A nanobody against a collagen-like protein from Cyclobacteriaceae

The target is a collagen-like protein from Cyclobacteriaceae, or possibly one domain of it: MVALFVLPACEGPEGPQGPPGVAGVDGQDGEDGEDGISLLNLVVEAEVDFTAENNYSSAFTFEIGEGDNLLVYMLWNVIDEKPLWAPLPNTVFLDEEKTLIYNYQFTADFFMVFMTANTNLSEISEDWKLNHYFRIVYLPGDFLQTNAKIDLNDYEAVTKALGVSEADVVKLD

The starting nanobody, numbered sequentially along its chain, is: DVQLQESGGGLVQAGGSLRLSCAASGSIRNFVYIGWWRQAPGKEREFVARIDYLGSTKLADSVKGRFTISIDSAENTLALQMNRLKPEDTAVYYCFAFGGGEYWGQGTQVTVSS

Folding the sequences together gives this model.
């Protein structure tokens, strides 16, 4: 059961903007029944829109136990009718000069996905910003020790080691 | 290298119907999304409709109830059925796909006369 609240990038070809302050993206409101991610929900899927209004970020309130970790994957492609889940950070070279990064960070009580770029995000095509799917994978504290040889960039390998099938994925609204 | 080709545009009277098709150089189902955008003269390109690889659809509010998006797996094509057309639907309609990158067709003109 674990379950997932922006500043526009400044400009210039410099490092990515930090994530926005977590100003109460309470959208899910944390009521108890659907409040956050449970420990039994090791994989959660969210559809995210990155807009100027949300400072190109999306935050989710949930509890992360001490020593536990999160991995985040984004639906990046479909090959032979199977989804390809690319690990974050996902760096996109839009052209020879422009770079876009999808990234995440978390604390004990919230998780955030966000975009940064070395150009103004308002100038990037909406197709890179709207309607992207992310899967947040909760790793219990001993997972990395007991699975040290698993390639963490391989979504299928990680979820197999967690014993999570597609039917176990919880989709957030 | 993905190639998208639209067809089915043309001139139609207001209230009429038109069906656009889009063919892809590979499987039409090998995209995160595939759909349609349109651009009227002097306006920004705007979203019309899309369908994801699981078959879930999204349509712009301006076309809900009038347009239907679908995939024909046997013909390997994406379709946009446009009913009760209005003059404000006049635009170049572009097939669009996302999957590891963004891909655009050349566009097909739809003109709705009053």
């Amino acid at each position: 059961m674990v379950a997932l609240f922006v500043l526009p990038a400044c400009e210039g070809p410099e490092g990515p903007q930090g994530p926005p302050g977590v100003a109460g993206v309470d959208g899910q409101d944390g009521e108890d029944g659907e409040d956050g991610i449970s420990l039994l929900n090791l994989v959660v899927e969210a559809e995210v829109d990155f807009t100027a209004e949300n400072n190109y970020s999306s935050a989710f309130t949930f509890e992360i136990g001490e020593g536990d970790n999160l991995l985040v994957y984004m639906l990046w492609n479909v090959i032979d009718e199977k989804p390809l889940w690319a690990p974050l950070p996902n760096t996109v070279f839009l052209d020879e000069e422009k770079t876009l990064i999808y990234n995440y960070q978390f604390t004990a009580d919230f998780f955030m996905v966000f975009m940064t770029a070395n150009t103004n995000l308002s100038e990037i095509s909406e197709d890179w910003k709207l309607n992207h799917y992310f899967r947040i994978v909760y790793l219990p504290g001993d997972f990395l020790q007991t699975n040290a040889k698993i390639d963490l960039n391989d979504y299928e390998a990680v979820t197999k080691a967690l014993g999570v099938s597609e039917a176990d994925v919880v989709k957030l609204d | 290298d993905v190639q998208l080709q639209e067809s089915g545009g043309g001139l139609v009277q207001a209230g009429g119907s038109l069906r656009l098709s889009c063919a892809a150089s590979g499987s039409i189902r090998n995209f995160v999304y595939i759909g349609w955008w349109r651009q009227a003269p002097g306006k920004e390109r705007e979203f019309v409709a899309r369908i994801d690889y699981l078959g879930s659809t999204k349509l712009a509010d301006s076309v809900k109830g009038r347009f239907t998006i679908s995939i024909d797996s046997a013909e390997n094509t994406l379709a946009l059925q446009m009913n009760r057309l209005k003059p404000e639907d006049t635009a170049v309609y572009y097939c669009f796909a996302f999957g590891g990158g963004e891909y655009w067709g050349q566009g097909t003109q739809v003109t709705v006369s009053s």

All structures and effects on binding described here are predicted by computation and have not been measured in a laboratory.

The first variant changes the binder's Ser27 to Arg in CDR1 and Gly100 to Asn in CDR3. Ser27 only grazes target Glu81, while Gly100 shares a backbone-to-backbone hydrogen bond with target Trp76. The pair is disfavored by the calculation, so the starting design remains the parent sequence. Arg27 still hardly reaches Glu81. Asn100 keeps the backbone bond, adds another hydrogen bond to Trp76 and rests against target Asn77. The binder also shifts on the target, which may offset these local gains.

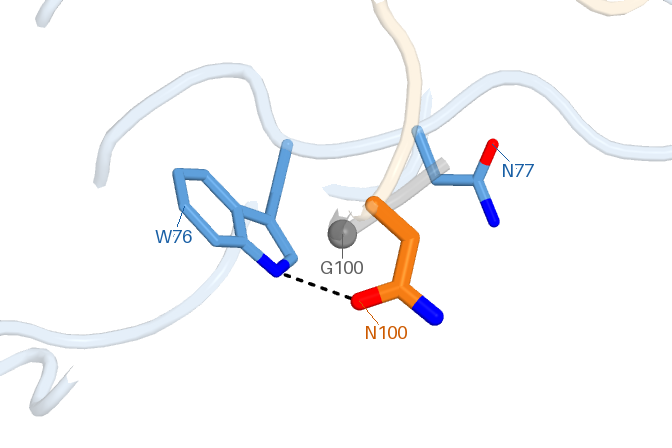
Gly100 to Asn beside target Trp76 and Asn77, with the old side chain in gray, the new one in orange and target residues in blue. Here and below, any dashes link polar atoms that lie close in one sampled model; the text follows the consensus of the predictions, so the two can differ.

Next, Tyr33 to Leu in CDR1 is combined with Gly99 to Gln in CDR3. Tyr33 lies against target Asn131 and Tyr133 and hydrogen-bonds to the Asn131 backbone, while Gly99 makes only faint contact with target Trp76 and Asn77. Predicted affinity falls, and both edits are dropped. Gln99 meets Asn77 and bonds to the backbone of target Val78, but Leu33 retains only the packing on Asn131. Losing a hydrogen bond at position 33 is a plausible cost, though either edit could be responsible.

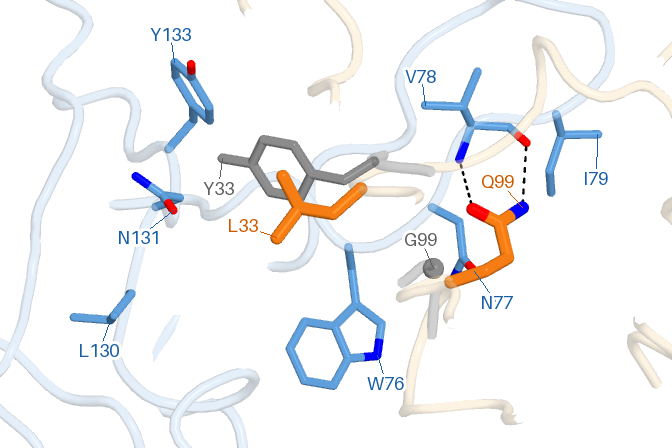
Tyr33 to Leu and Gly99 to Gln, with target Trp76, Asn77, Val78, Asn131 and Tyr133.

Within CDR3, Phe98 to Leu is paired with Gly100 to Tyr. Phe98 sits among the rings of target Trp76, Trp128 and His132, and Gly100 holds the backbone bond to Trp76. This variant is far less likely to bind, by the model, and is discarded. It yields no reliable bound structure from which to read contacts. Leucine may fill the aromatic site poorly, or tyrosine may be too bulky for the place of a glycine.

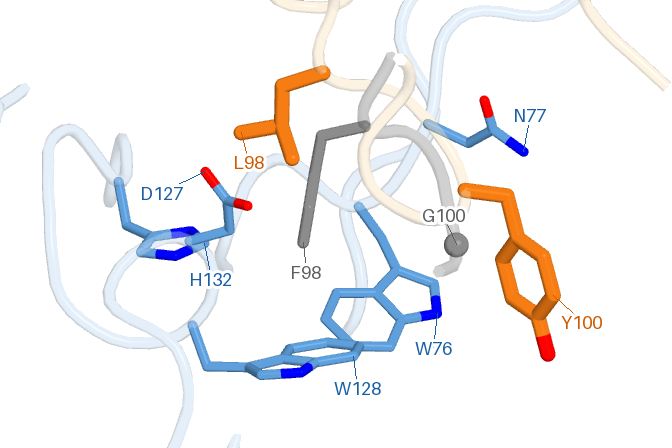
Phe98 to Leu and Gly100 to Tyr, with target Trp76, Asn77, Asp127, Trp128 and His132.

Another variant carries Arg29 to Lys in CDR1 and Leu54 to Arg in CDR2. Arg29 leans on target Glu81, and Leu54 just brushes target Lys171. Together the edits are expected to enhance affinity, and both enter the parent sequence. Lys29 keeps the Glu81 contact. Arg54 forms a salt bridge with target Glu45 and lies against Lys171, despite their like charges. The salt bridge is a likely contributor, although the edits are not tested apart.

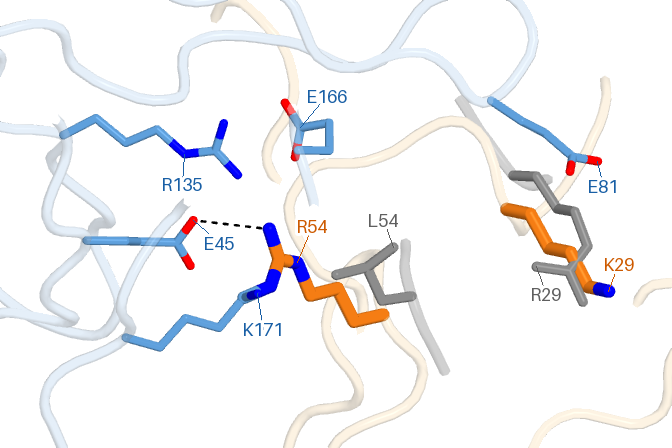
Leu54 to Arg and Arg29 to Lys, with target Glu45, Glu81, Arg135, Glu166 and Lys171.

Tyr53 to Leu alters a CDR2 residue that touches target Leu75. The edit is predicted to be harmful, so Tyr53 stays. Leu53 contacts both Leu75 and Val78 of the target, while binder Val32 loses its contact with target Tyr133 and other contacts form elsewhere. These changes do not clearly explain the result.

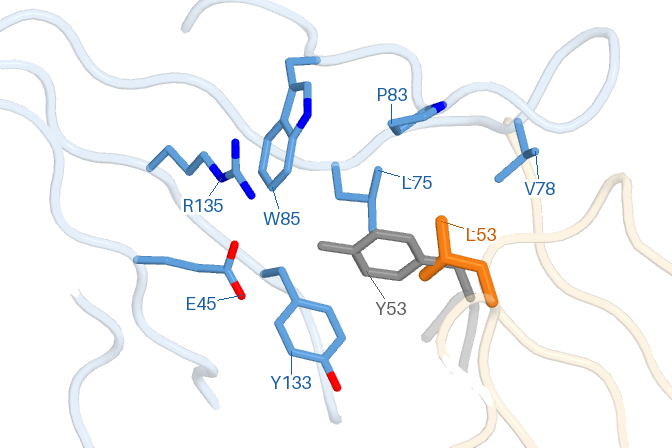
Tyr53 to Leu among target Leu75, Val78, Pro83, Trp85 and Tyr133.

Gly100 to Asn is then tried with Lys29 to Ser. In the parent sequence, Lys29 rests on target Glu81 and Gly100 bonds to the backbone of target Trp76. The combination is expected to reduce affinity and is not kept. Ser29 still touches Glu81, and Asn100 again preserves the backbone bond while adding contacts with Trp76 and Asn77. Both variants containing Asn100 thus lose ground despite extra contacts. The loop may need the conformational freedom of glycine, but the accompanying edits could also matter.

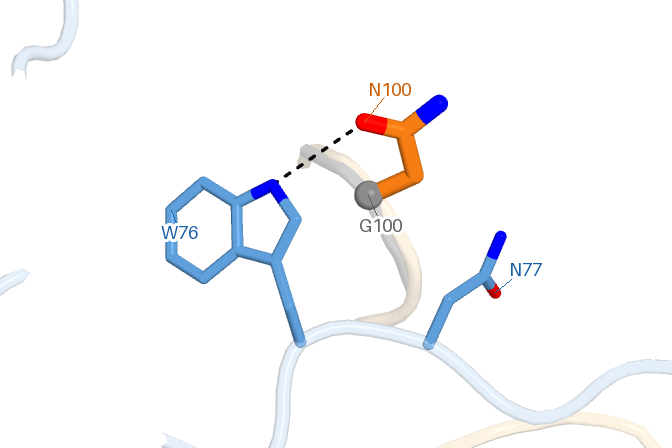
Gly100 to Asn next to target Trp76 and Asn77.

Val32 to Ile in CDR1 comes together with Gly100 to Arg. Val32 nestles against target Leu75, Trp76, Asn77 and Tyr133, on the same stretch of strand that Gly100 bonds to. Predicted affinity falls sharply, leaving the parent sequence unchanged. Ile32 keeps all of those neighbors except Asn77. Arg100 touches Asn77 but lacks the backbone bond to Trp76. Binder Phe98 also loses contact with Trp76, and binder Glu102 with target Trp128, which suggests that CDR3 is no longer well seated.

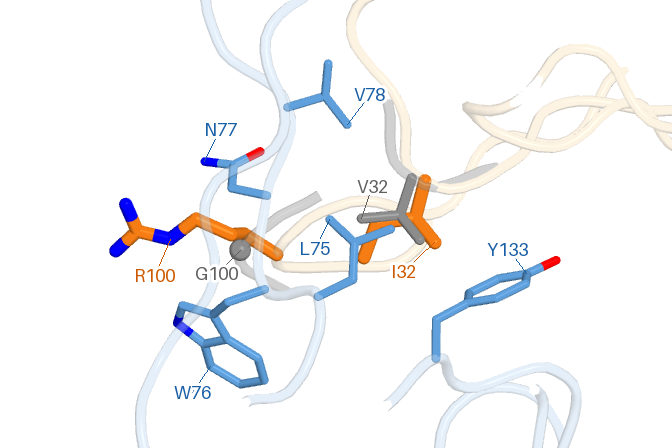
Val32 to Ile and Gly100 to Arg, with target Leu75, Trp76, Asn77, Val78 and Tyr133.

Tyr33 to Arg is made alone, in a parent sequence where the tyrosine simply packs against target Asn131. The calculation favors this edit, and it is carried forward. Arg33 keeps the packing and hydrogen-bonds to the backbone of target Asp127, Leu130 and Asn131, as well as to the side chains of Asn131 and His132. The likely advantage is that a guanidinium group can donate hydrogen bonds to several backbone carbonyls at once.

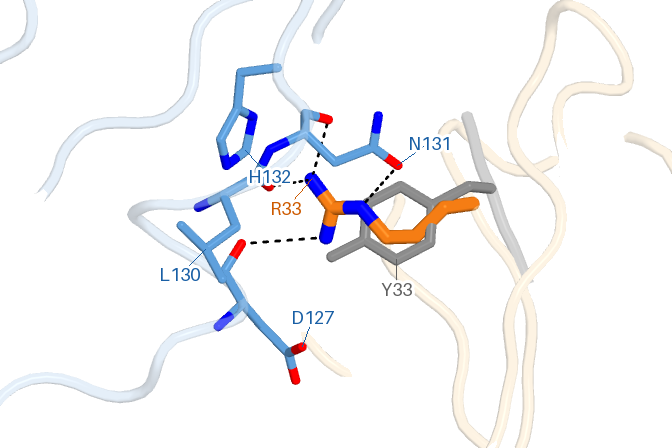
Tyr33 to Arg, with target Asp127, Leu130, Asn131 and His132.

Phe31 to His changes a CDR1 residue that only skims target Val78. Predicted affinity is about the same, and the parent sequence retains Phe31. His31 has equally little contact with Val78, so this side chain probably contributes little directly to the interface.

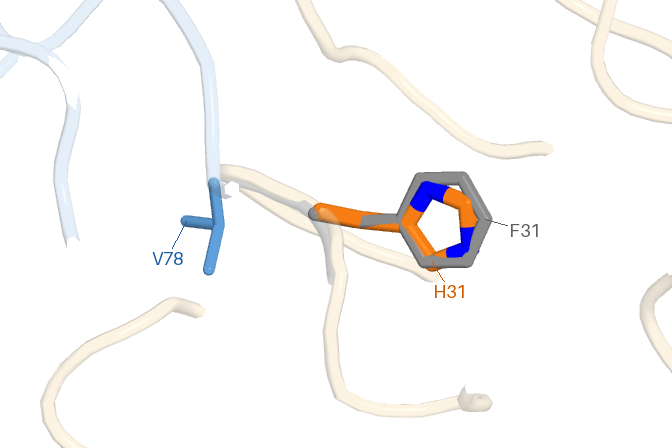
Phe31 to His near target Val78.

Lys29 to Met removes the positive charge from a binder side chain lying against target Glu81. The edit is predicted to be harmless but brings no gain, and Lys29 stays. Met29 makes the same contact, suggesting that charge pairing matters little here.

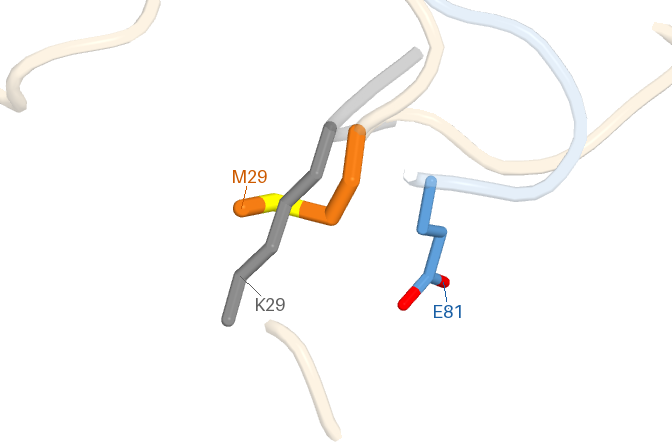
Lys29 to Met beside target Glu81.

Arg54 to Tyr replaces a residue that now forms a salt bridge with target Glu45, touches Tyr133 and Lys171, and bonds to the backbone of Leu172. The variant is more likely to bind, by the model, and becomes the parent sequence. Tyr54 hydrogen-bonds to target Glu45 and Arg135 and packs against Glu45 and Tyr133. Its hydroxyl can both donate and accept, which may suit this patch of mixed charge better than a cation does. The neighboring binder Tyr53 also trades several contacts for packing on target Val78 and Pro83.

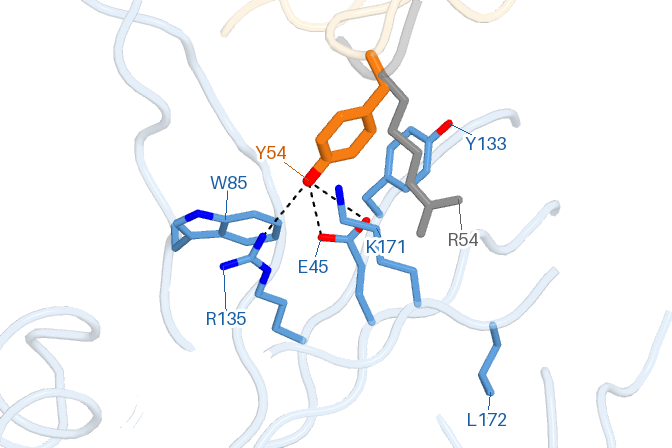
Arg54 to Tyr, with target Glu45, Trp85, Tyr133, Arg135, Lys171 and Leu172.

Tyr53 to Trp enlarges the ring that covers target Leu75, Val78 and Pro83. The calculation shows no real preference, so Tyr53 is retained. Trp53 covers the same residues and also reaches target Glu81. Taken with the earlier leucine variant, this suggests that the hydrophobic patch suits a broad aromatic face, with little to gain from extra size.

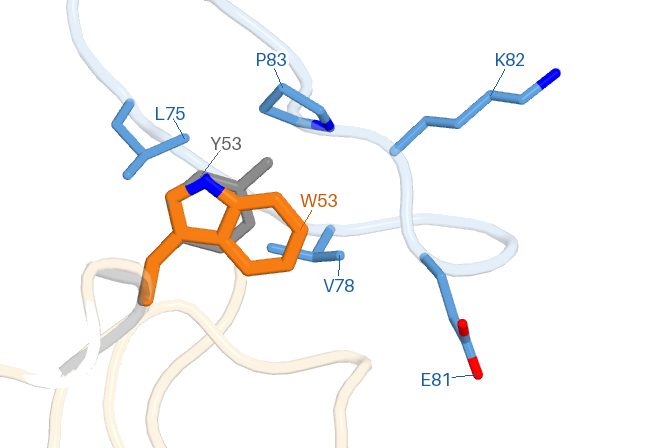
Tyr53 to Trp, with target Leu75, Val78, Glu81, Lys82 and Pro83.

Phe96 to His alters a CDR3 residue resting against target Asp127. Predicted affinity is essentially unchanged, and the edit is not adopted. His96 keeps the contact and adds a hydrogen bond to Asp127. That bond may do no more than repay the cost of taking the polar groups out of water.

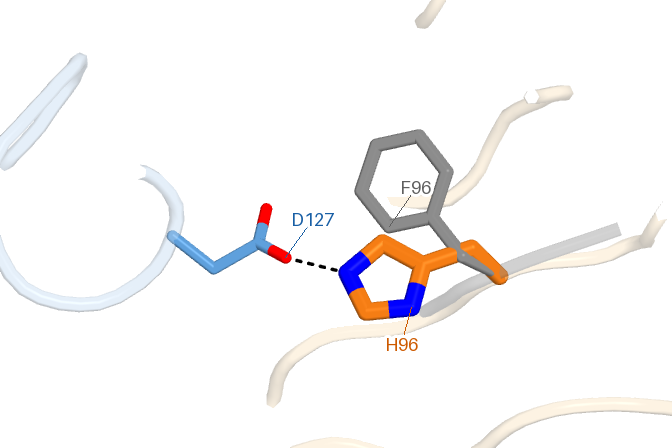
Phe96 to His beside target Asp127.

Arg33 to Leu is combined with Gly100 to Leu. Arg33 bonds to the backbone of target Asp127, Leu130 and Asn131, and Gly100 to that of Trp76. The pair is predicted to be harmful and is set aside. Leu100 preserves its backbone bond and touches target Asn77, whereas Leu33 merely packs against Asn131. The loss of the arginine's hydrogen bonds is a likely cause, though Leu100 may share the cost.

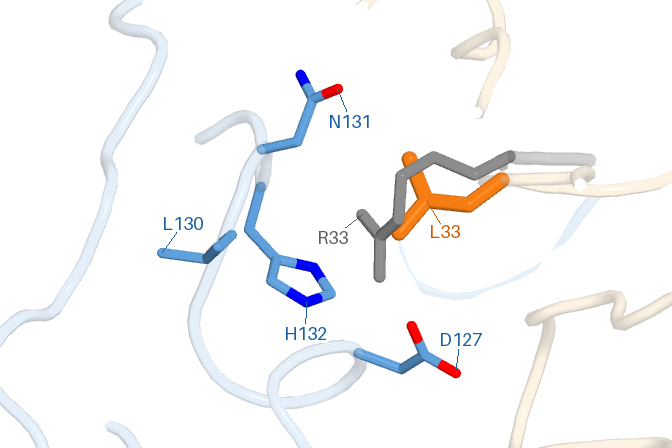
Arg33 to Leu, with target Asp127, Leu130, Asn131 and His132.

Phe31 to Leu is tried with Tyr54 to Trp. Phe31 scarcely meets target Val78, while Tyr54 bonds to target Glu45 and Arg135 and lies against Glu45 and Tyr133. The variant is disfavored by the calculation, and neither edit is kept. Leu31 remains at the margin. Trp54 packs against target Glu45, Trp85 and Tyr133 but makes neither hydrogen bond. This points to the value of the tyrosine hydroxyl, although an effect of Leu31 on its own loop cannot be excluded.

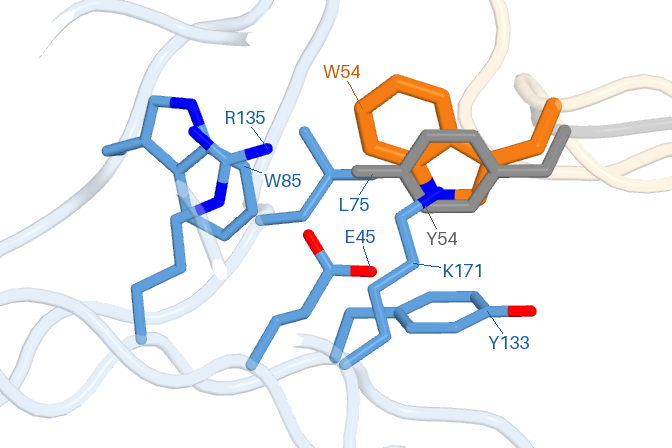
Tyr54 to Trp, with target Glu45, Leu75, Trp85, Tyr133, Arg135 and Lys171.

The best design overall carries Arg29 to Lys, Tyr33 to Arg and Leu54 to Tyr. By the model it is far more likely to bind than the starting nanobody, and its interface is predicted with confidence.

Its sequence is: DVQLQESGGGLVQAGGSLRLSCAASGSIKNFVRIGWWRQAPGKEREFVARIDYYGSTKLADSVKGRFTISIDSAENTLALQMNRLKPEDTAVYYCFAFGGGEYWGQGTQVTVSS

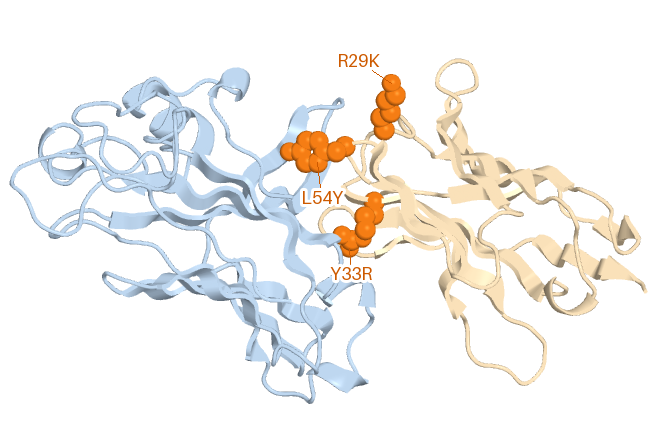
The whole final complex, with the target in pale blue, the binder in pale orange and the changed side chains Lys29, Arg33 and Tyr54 as orange spheres.

Against this target, the predictions most clearly favor two binder residues, each supported by a single edit. Arginine at position 33 offers hydrogen bonds to the target backbone at Asp127, Leu130 and Asn131. Tyrosine at position 54 links target Glu45 and Arg135 while packing on Tyr133. The predictions also favor an aromatic ring at position 53, tyrosine or tryptophan, over target Leu75, Val78 and Pro83. On the weaker evidence of paired edits, they favor keeping Val32 against the target strand from Leu75 to Asn77, Phe98 among target Trp76, Trp128 and His132, and Gly100 bonded to the Trp76 backbone.

The binder has more latitude at positions 29, 31 and 96, where methionine, histidine and histidine, respectively, are predicted to be harmless. The calculations argue against leucine at position 53 and, less certainly, against leucine at 33 or 98 and tryptophan at 54. Every variant that replaces Gly100 is disfavored, though always alongside a second edit, and the largest predicted losses come in those with tyrosine or arginine there.